Interviewer: What is the target?

Designer: It is an HK97 gp10 family phage protein from Pseudodesulfovibrio senegalensis, possibly just one domain of it.

Interviewer: And the site? Here are the sequences.

Target: MHLGDNIMKMTTDINKALKQLNKAQRATERQLKKAMTKAAMQFEAESVKRSPIDEGHLQSSHRHKVEQNGSDTTAIVYIPTNSPASDYAIYMHEGTYTLGPTSLQKQGSVGVRVGKKYMERALLEEEDKIIATIVRELKRNLK

Starting minibinder: MKLELKNMDAILKEILVEDDTPYAIRAIYDPSSFSQEKIDEAKKQLTKEIKKLFPGKNFSFVKMAVPLGEKIYILFVFQIIN

A model of the two together, with the target as the first chain:
């Protein structure tokens, strides 16, 4: 066996390992995106539940997206800042106001406080459930 | 369990899902000092602490960012990927 044959075998083994790693990495990225999308939708629903309501514009303005940059996967739940509704959303989150009758009726129906800090409260109150969703989705696709 | 990290309030949470023990870390930033540089430093600090807790393990991070007025909450969730 020539020295060149040993080098060629080592190079072929390295290339095979790189292909397997790349295939596993792509599957992991899809799995992370699916898990984070589901978690983002779940969080969005909890923020919408806690949002004050007039004509539903604040509720319908919730958006989510999942971005992947290399191995970094980020879910973002937000209200678009480039529209006139964004100032209303910020005021309803941070400001001081009295709930109207529609919001009070919603509060009685949904079983959580409606109003101020609706996104913050959704995150802090539902954090464990959101994490459990992420973990369960990753486990489901790896098993 | 609360982690001792610079410039952030971080809580390590153990999530028991059957036979796995994945972990999550919540980090909360003061909006007056928020920057991409601080996100990168937080990830670096958390990675260092996680490597101490799980030596010899490989892992990945996902994060959920929630802009809340002038605050940004960042939830870091990591998965061991051996």
């Amino acid at each position: 066996m020539h020295l060149g044959d040993n080098i060629m075998k080592m190079t072929t083994d390295i290339n095979k390992a790189l292909k397997q790693l790349n295939k596993a990495q792509r599957a992991t990225e899809r799995q992370l995106k699916k898990a984070m999308t589901k978690a983002a939708m779940q969080f969005e629903a909890e923020s919408v539940k806690r949002s004050p309501i007039d004509e539903g514009h604040l509720q319908s303005s919730h958006r989510h997206k999942v971005e992947q940059n290399g191995s970094d996967t980020t879910a973002i739940v937000y209200i678009p800042t480039n529209s006139p509704a964004s100032d209303y959303a910020i005021y309803m989150h941070e400001g001081t106001y009295t709930l109207g009758p529609t919001s009070l009726q919603k509060q009685g129906s949904v079983g959580v406080r409606v109003g101020k800090k609706y996104m913050e409260r959704a995150l802090l109150e539902e954090e464990d459930k959101i994490i459990a969703t992420i973990v369960r989705e990753l486990k489901r696709n790896l098993k | 369990m609360k982690l001792e990290l610079k410039n952030m309030d971080a809580i390590l949470k153990e999530i028991l899902v059957e036979d796995d023990t994945p972990y999550a870390i919540r980090a909360i930033y003061d909006p007056s000092s928020f920057s991409q540089e601080k996100i990168d430093e937080a990830k670096k600090q958390l990675t260092k602490e996680i490597k101490k807790l799980f030596p010899g393990k490989n892992f990945s991070f996902v994060k959920m960012a929630v802009p809340l007025g002038e605050k940004i909450y960042i939830l870091f969730v990591f998965q061991i990927i051996n």

Designer: The site is an exposed strand beside helices carrying hydrophobic and charged side chains. The binder's third strand pairs with that strand, while its other strands cover the helices. All structures and outcomes here come from a structural model, so they are plausible but untested predictions. Each trial modifies the incumbent, the best design so far, and is compared with it.

Interviewer: The first trial mutates the binder's Glu18 to Asp and Arg26 to Leu. What happens?

Designer: The score is essentially unchanged, so the incumbent stays. Loop residue 18 has little target contact either way. On the second strand, Leu26 gives up arginine's salt bridge to the target's Glu127 but packs against that residue and Leu123. The binder's Lys13 switches its bridge from the target's Asp128 to Glu127, perhaps compensating.

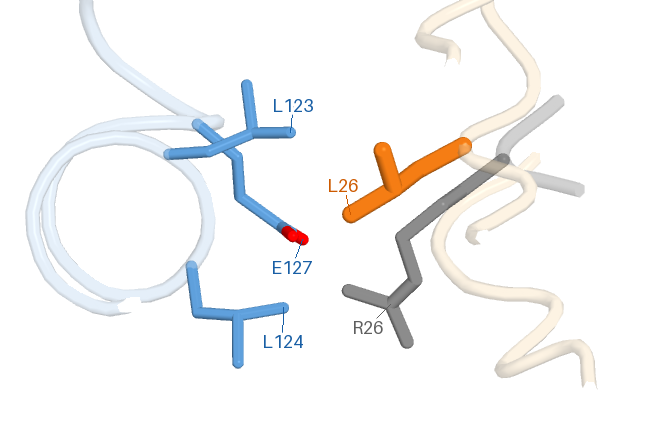
Arg26 to Leu beside the target's Leu123, Leu124 and Glu127, with the old side chain gray, the new one orange and target residues blue. The close-ups each come from a single predicted structure, whose polar contacts are dashed; the text goes by what most predictions agree on, which may be fewer bonds.

Interviewer: What about Lys13 to Asn with Val62 to Phe?

Designer: That pair is inferior by the score. In the incumbent, first-strand Lys13 pairs with the target's Asp128, and third-strand Val62 rests on the target's Met36. The variant has no reliable placement, so lost charge and added bulk both remain suspects.

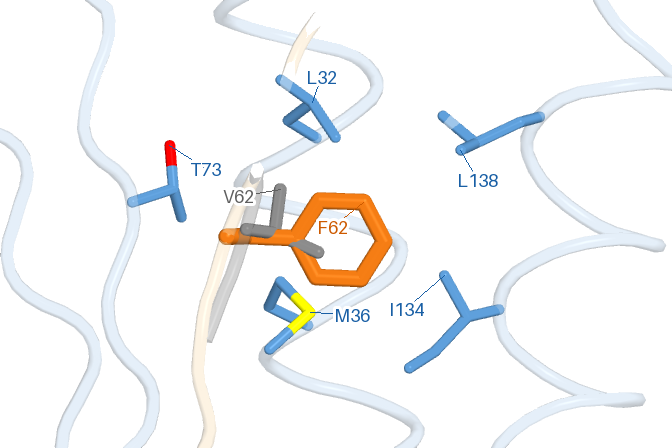
Val62 to Phe with the target's Leu32, Met36, Thr73, Ile134 and Leu138.

Interviewer: And Lys63 to His with Met64 to Ala, along the third strand?

Designer: These are also inferior by the score, and the model cannot dock the variant with confidence. Lys63 normally reaches the target's Asp72 and Thr74, while Met64 lies against its Ala39, Phe43 and Ala75. Alanine may leave that hydrophobic patch unfilled, but neither mutation is isolated.

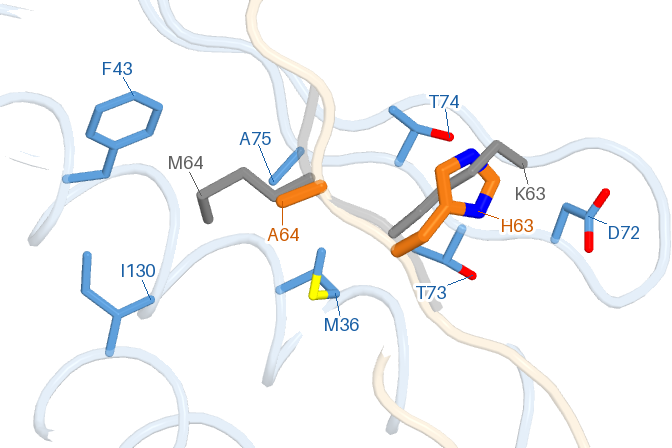
Lys63 to His and Met64 to Ala, with target residues including Phe43, Asp72, Thr74 and Ala75.

Interviewer: How does Phe61 to Lys fare on the same strand?

Designer: By the score it is inferior, with no dependable pose. Phe61 only grazes the target's Ser71, Asp72 and Thr73, so its contacts do not explain this. The ring might support the binder's own fold.

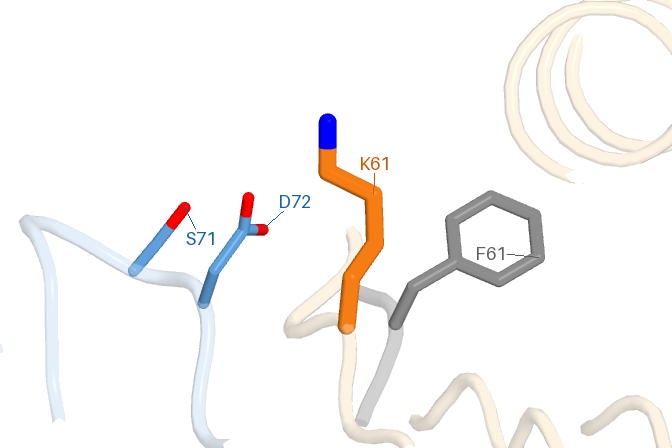
Phe61 to Lys near the target's Ser71 and Asp72.

Interviewer: Next, Lys13 to Pro with Asp20 to Leu?

Designer: The variant is inferior by the score, and its position is uncertain. Asp20, on the second strand, has no stable target contact to begin with. Proline cannot replace lysine's salt bridge to the target's Asp128 and generally disrupts strands, though either mutation could be responsible.

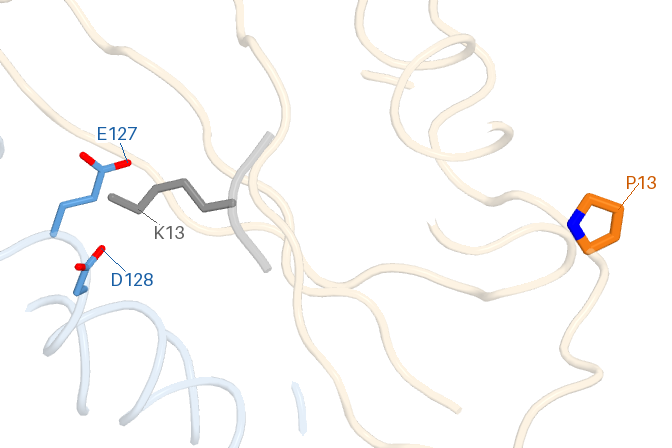
Lys13 to Pro, laid onto the earlier design's pose, beside the target's Glu127 and Asp128.

Interviewer: What comes of Ser60 to Asn with Ala65 to Ile?

Designer: They are far superior by the score and form the new incumbent. Both sit on the third strand. Asn60 packs against the target's Leu32, which serine only brushes. Ile65 keeps the backbone hydrogen bonds to the target's Ala75 and Val77 and adds packing on its Thr74 and Ile76. Isoleucine's branched side chain suits strands and plausibly reinforces the pairing, but the credit belongs to the pair.

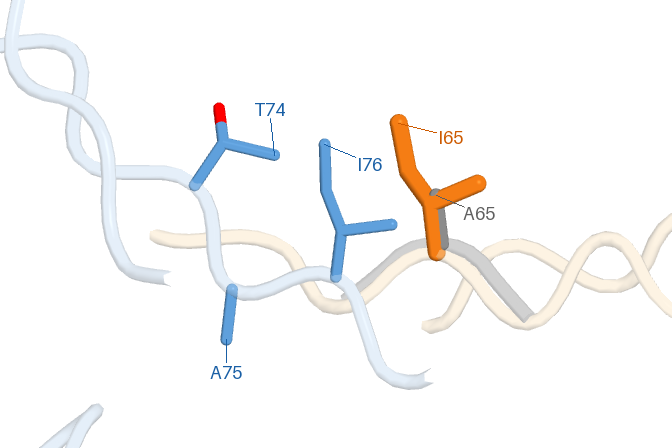
Ala65 to Ile with the target's Thr74, Ala75 and Ile76.

Interviewer: From there, Lys63 to Met?

Designer: This is superior by the score and is carried forward. Methionine loses the salt bridge to the target's Asp72 and the side-chain hydrogen bond to its Thr74, yet packs against both and preserves the backbone pairing. The binder's Lys43 now touches Asp72 too. A flexible nonpolar chain seems to serve better here than a charge.

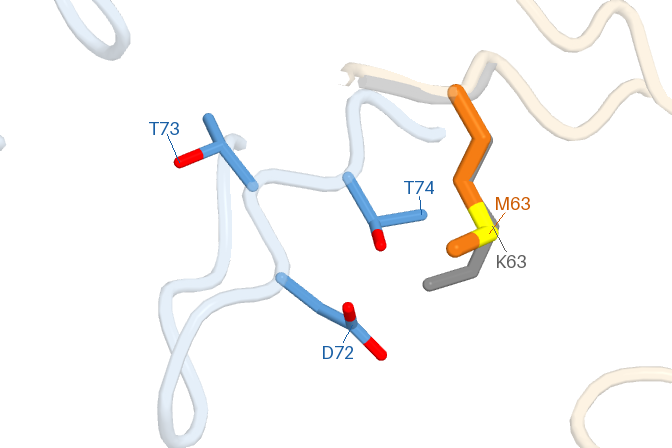
Lys63 to Met with the target's Asp72, Thr73 and Thr74.

Interviewer: And Lys6 to Asn with Pro22 to Val?

Designer: The result is superior by the score, so both join the incumbent. Loop residue 6 has no lasting target contact before or after. On the second strand, Val22 retains proline's packing on the target's Val135 but not on Ile131, while the binder's Glu18 and Asp20 gain contact with the target's Lys139. Valine may make a more regular strand, although the contacts cannot settle the cause.

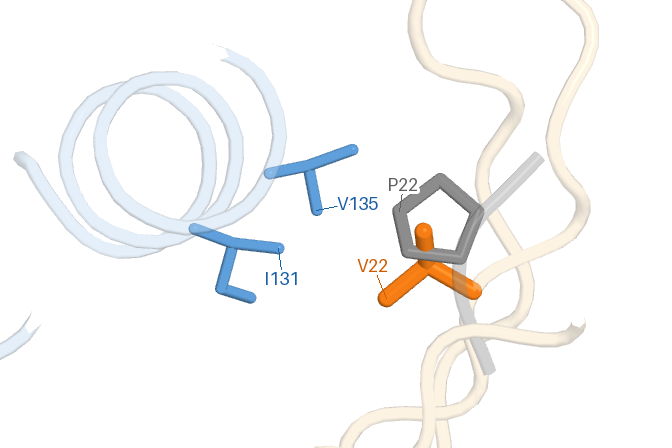
Pro22 to Val beside the target's Ile131 and Val135.

Interviewer: What does Val62 to Phe do alongside Tyr73 to Arg?

Designer: The combination is far inferior by the score. Phe62 keeps valine's contacts with the target's Met36 and Ile134 and also reaches its Leu32, Thr73 and Leu138. On the fourth strand, Arg73 replaces tyrosine's hydrogen bond to the target's Glu120 with a salt bridge. However, the binder's Lys43 and Asn58 lose contacts, so the larger ring may disturb the fit. Extra contacts need not mean a better design.

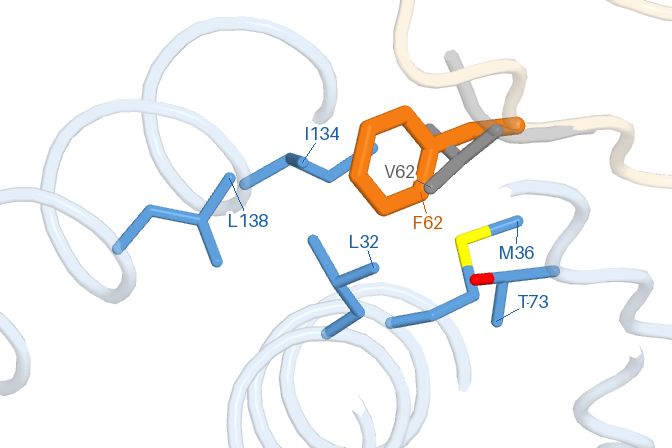
Val62 to Phe with the target's Leu32, Met36, Thr73, Ile134 and Leu138.

Interviewer: How about Lys43 to Tyr, on the binder's helix?

Designer: It is far inferior by the score, and no trustworthy pose emerges. Lys43 forms a salt bridge with the target's Asp72 in the incumbent. Tyrosine cannot supply that charge, which may matter more now that residue 63 is neutral.

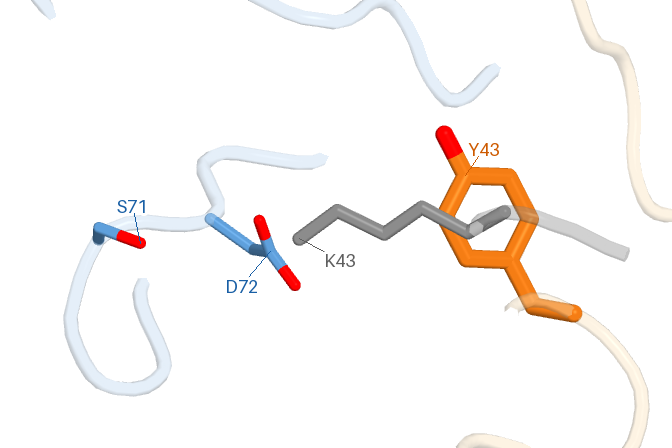
Lys43 to Tyr near the target's Ser71 and Asp72.

Interviewer: And Met63 to Phe?

Designer: The score marks it as inferior. Phenylalanine preserves the backbone pairing and packs on the target's Asp72 and Thr74, but the binder shifts, and its Glu18 and Asp20 lose contacts with the target's Lys139. A rigid ring probably fits less easily than methionine.

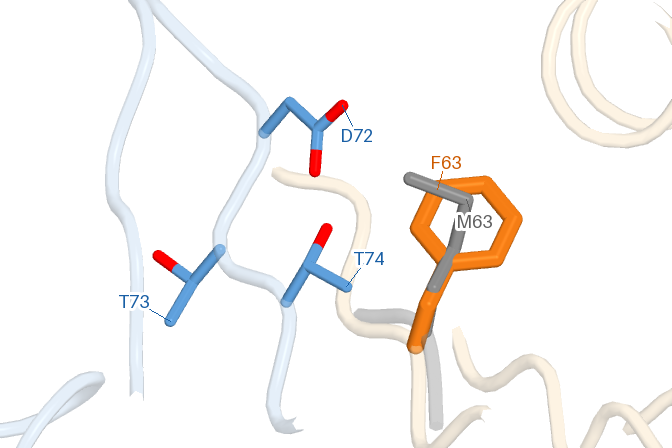
Met63 to Phe with the target's Asp72, Thr73 and Thr74.

Interviewer: What happens with Val17 to Phe on the first strand?

Designer: That too is inferior by the score. Like valine, the ring rests on the target's Ala132 and Val135, and it also reaches Lys139. The binder's Glu18 gains a salt bridge to Lys139 but loses its backbone hydrogen bond there and its bridge to the target's Arg136. The bulk may unsettle that loop.

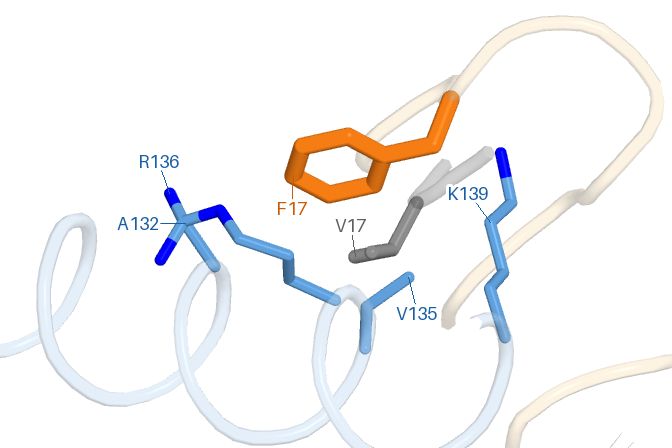
Val17 to Phe with the target's Ala132, Val135, Arg136 and Lys139.

Interviewer: And Lys13 to Ile on its own?

Designer: By the score it is far inferior, with no convincing placement. The incumbent's lysine bridges the target's Glu127 and Asp128, which a hydrophobic side chain cannot do. This isolated mutation suggests the charge matters, consistent with the earlier asparagine and proline variants.

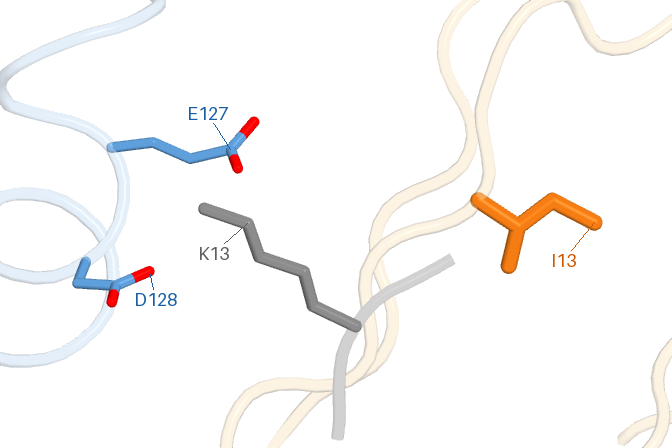
Lys13 to Ile, laid onto the earlier design's pose, beside the target's Glu127 and Asp128.

Interviewer: What about Asn60 to Arg with Val62 to Ile?

Designer: Together they are far inferior by the score. By now Asn60 hydrogen-bonds to the backbone of the target's Ala27 and packs on its Leu138, whereas arginine lies against its Leu32 instead. Ile62 keeps the target's Met36 but trades Ile134 for Leu32. This corner may prefer compact residues, though the two effects cannot be separated.

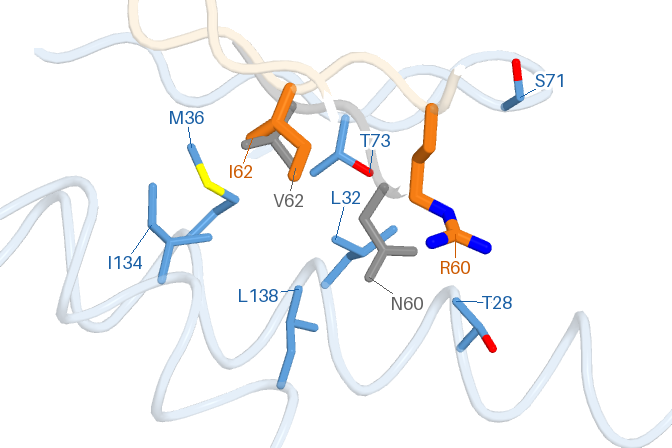
Val62 to Ile and Asn60 to Arg, with target residues including Leu32, Met36, Ile134 and Leu138.

Interviewer: And the binder's Ala24 to Lys with Lys43 to Leu?

Designer: This variant comes out far inferior by the score. Second-strand Lys24 keeps alanine's contact with the target's Ile131 and bridges its Glu127 and Asp128, but the binder's Lys13 loses those same bridges. Leu43 lets go of the target's Asp72. The new lysine appears merely to displace an existing one while another charge pair disappears.

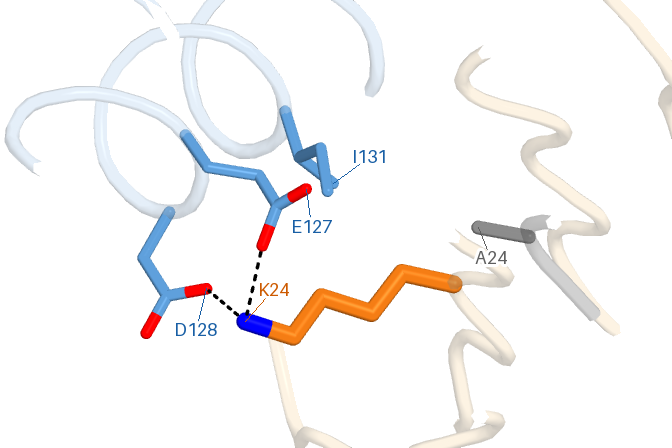
Ala24 to Lys with the target's Glu127, Asp128 and Ile131.

Interviewer: How does Val66 to Ile do on the third strand?

Designer: It is about level by the score, and valine stays. Both side chains pack on the target's Phe43, Met119 and Leu123, so this patch seems to tolerate the extra carbon without rewarding it.

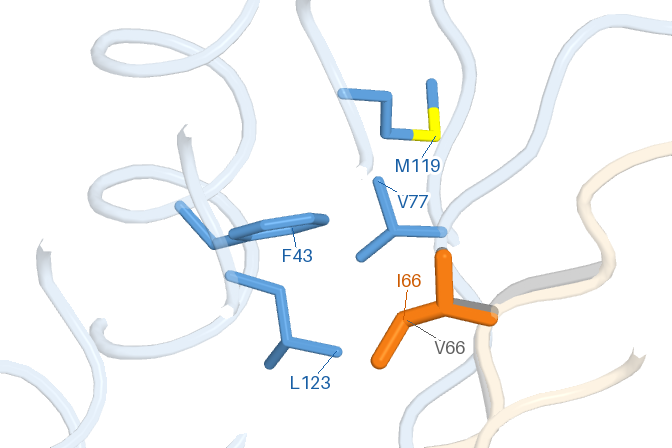
Val66 to Ile with the target's Phe43, Val77, Met119 and Leu123.

Interviewer: Which design is best overall?

Designer: The incumbent carrying Lys6 to Asn, Pro22 to Val, Ser60 to Asn, Lys63 to Met and Ala65 to Ile. It is far superior to the start by the score, and its predicted interface is confident.

Final sequence: MKLELNNMDAILKEILVEDDTVYAIRAIYDPSSFSQEKIDEAKKQLTKEIKKLFPGKNFNFVMMIVPLGEKIYILFVFQIIN

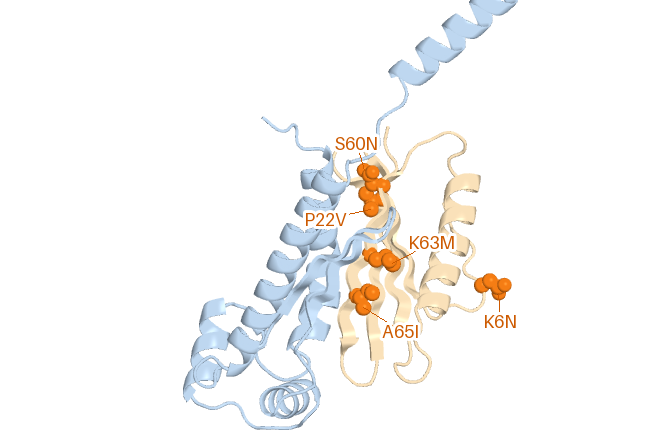
The whole final complex, with the target pale blue, the binder pale orange and side chains that differ from the start as orange spheres.

Interviewer: So what does this target want from a binder?

Designer: The predictions favor a strand that pairs with the target's Thr73 to Val77, with flexible Met63 and branched Ile65 packing alongside. On the opposite face, the binder's Val62, Met64 and a valine or isoleucine at 66 cover the hydrophobic surface around the target's Met36, Phe43 and Met119. Compact, polar Asn60 appears to suit the strand's beginning.

They also favor positive charge at binder positions 13, facing the target's Glu127 and Asp128, and 43, facing its Asp72, with the binder's acidic Glu18 and Asp20 near the target's Arg136 and Lys139. They argue against removing those lysines, replacing Phe61 with lysine, or putting aromatic rings at 17 and 63. With less certainty, they discourage enlarging residue 62 or adding a competing lysine at binder position 24.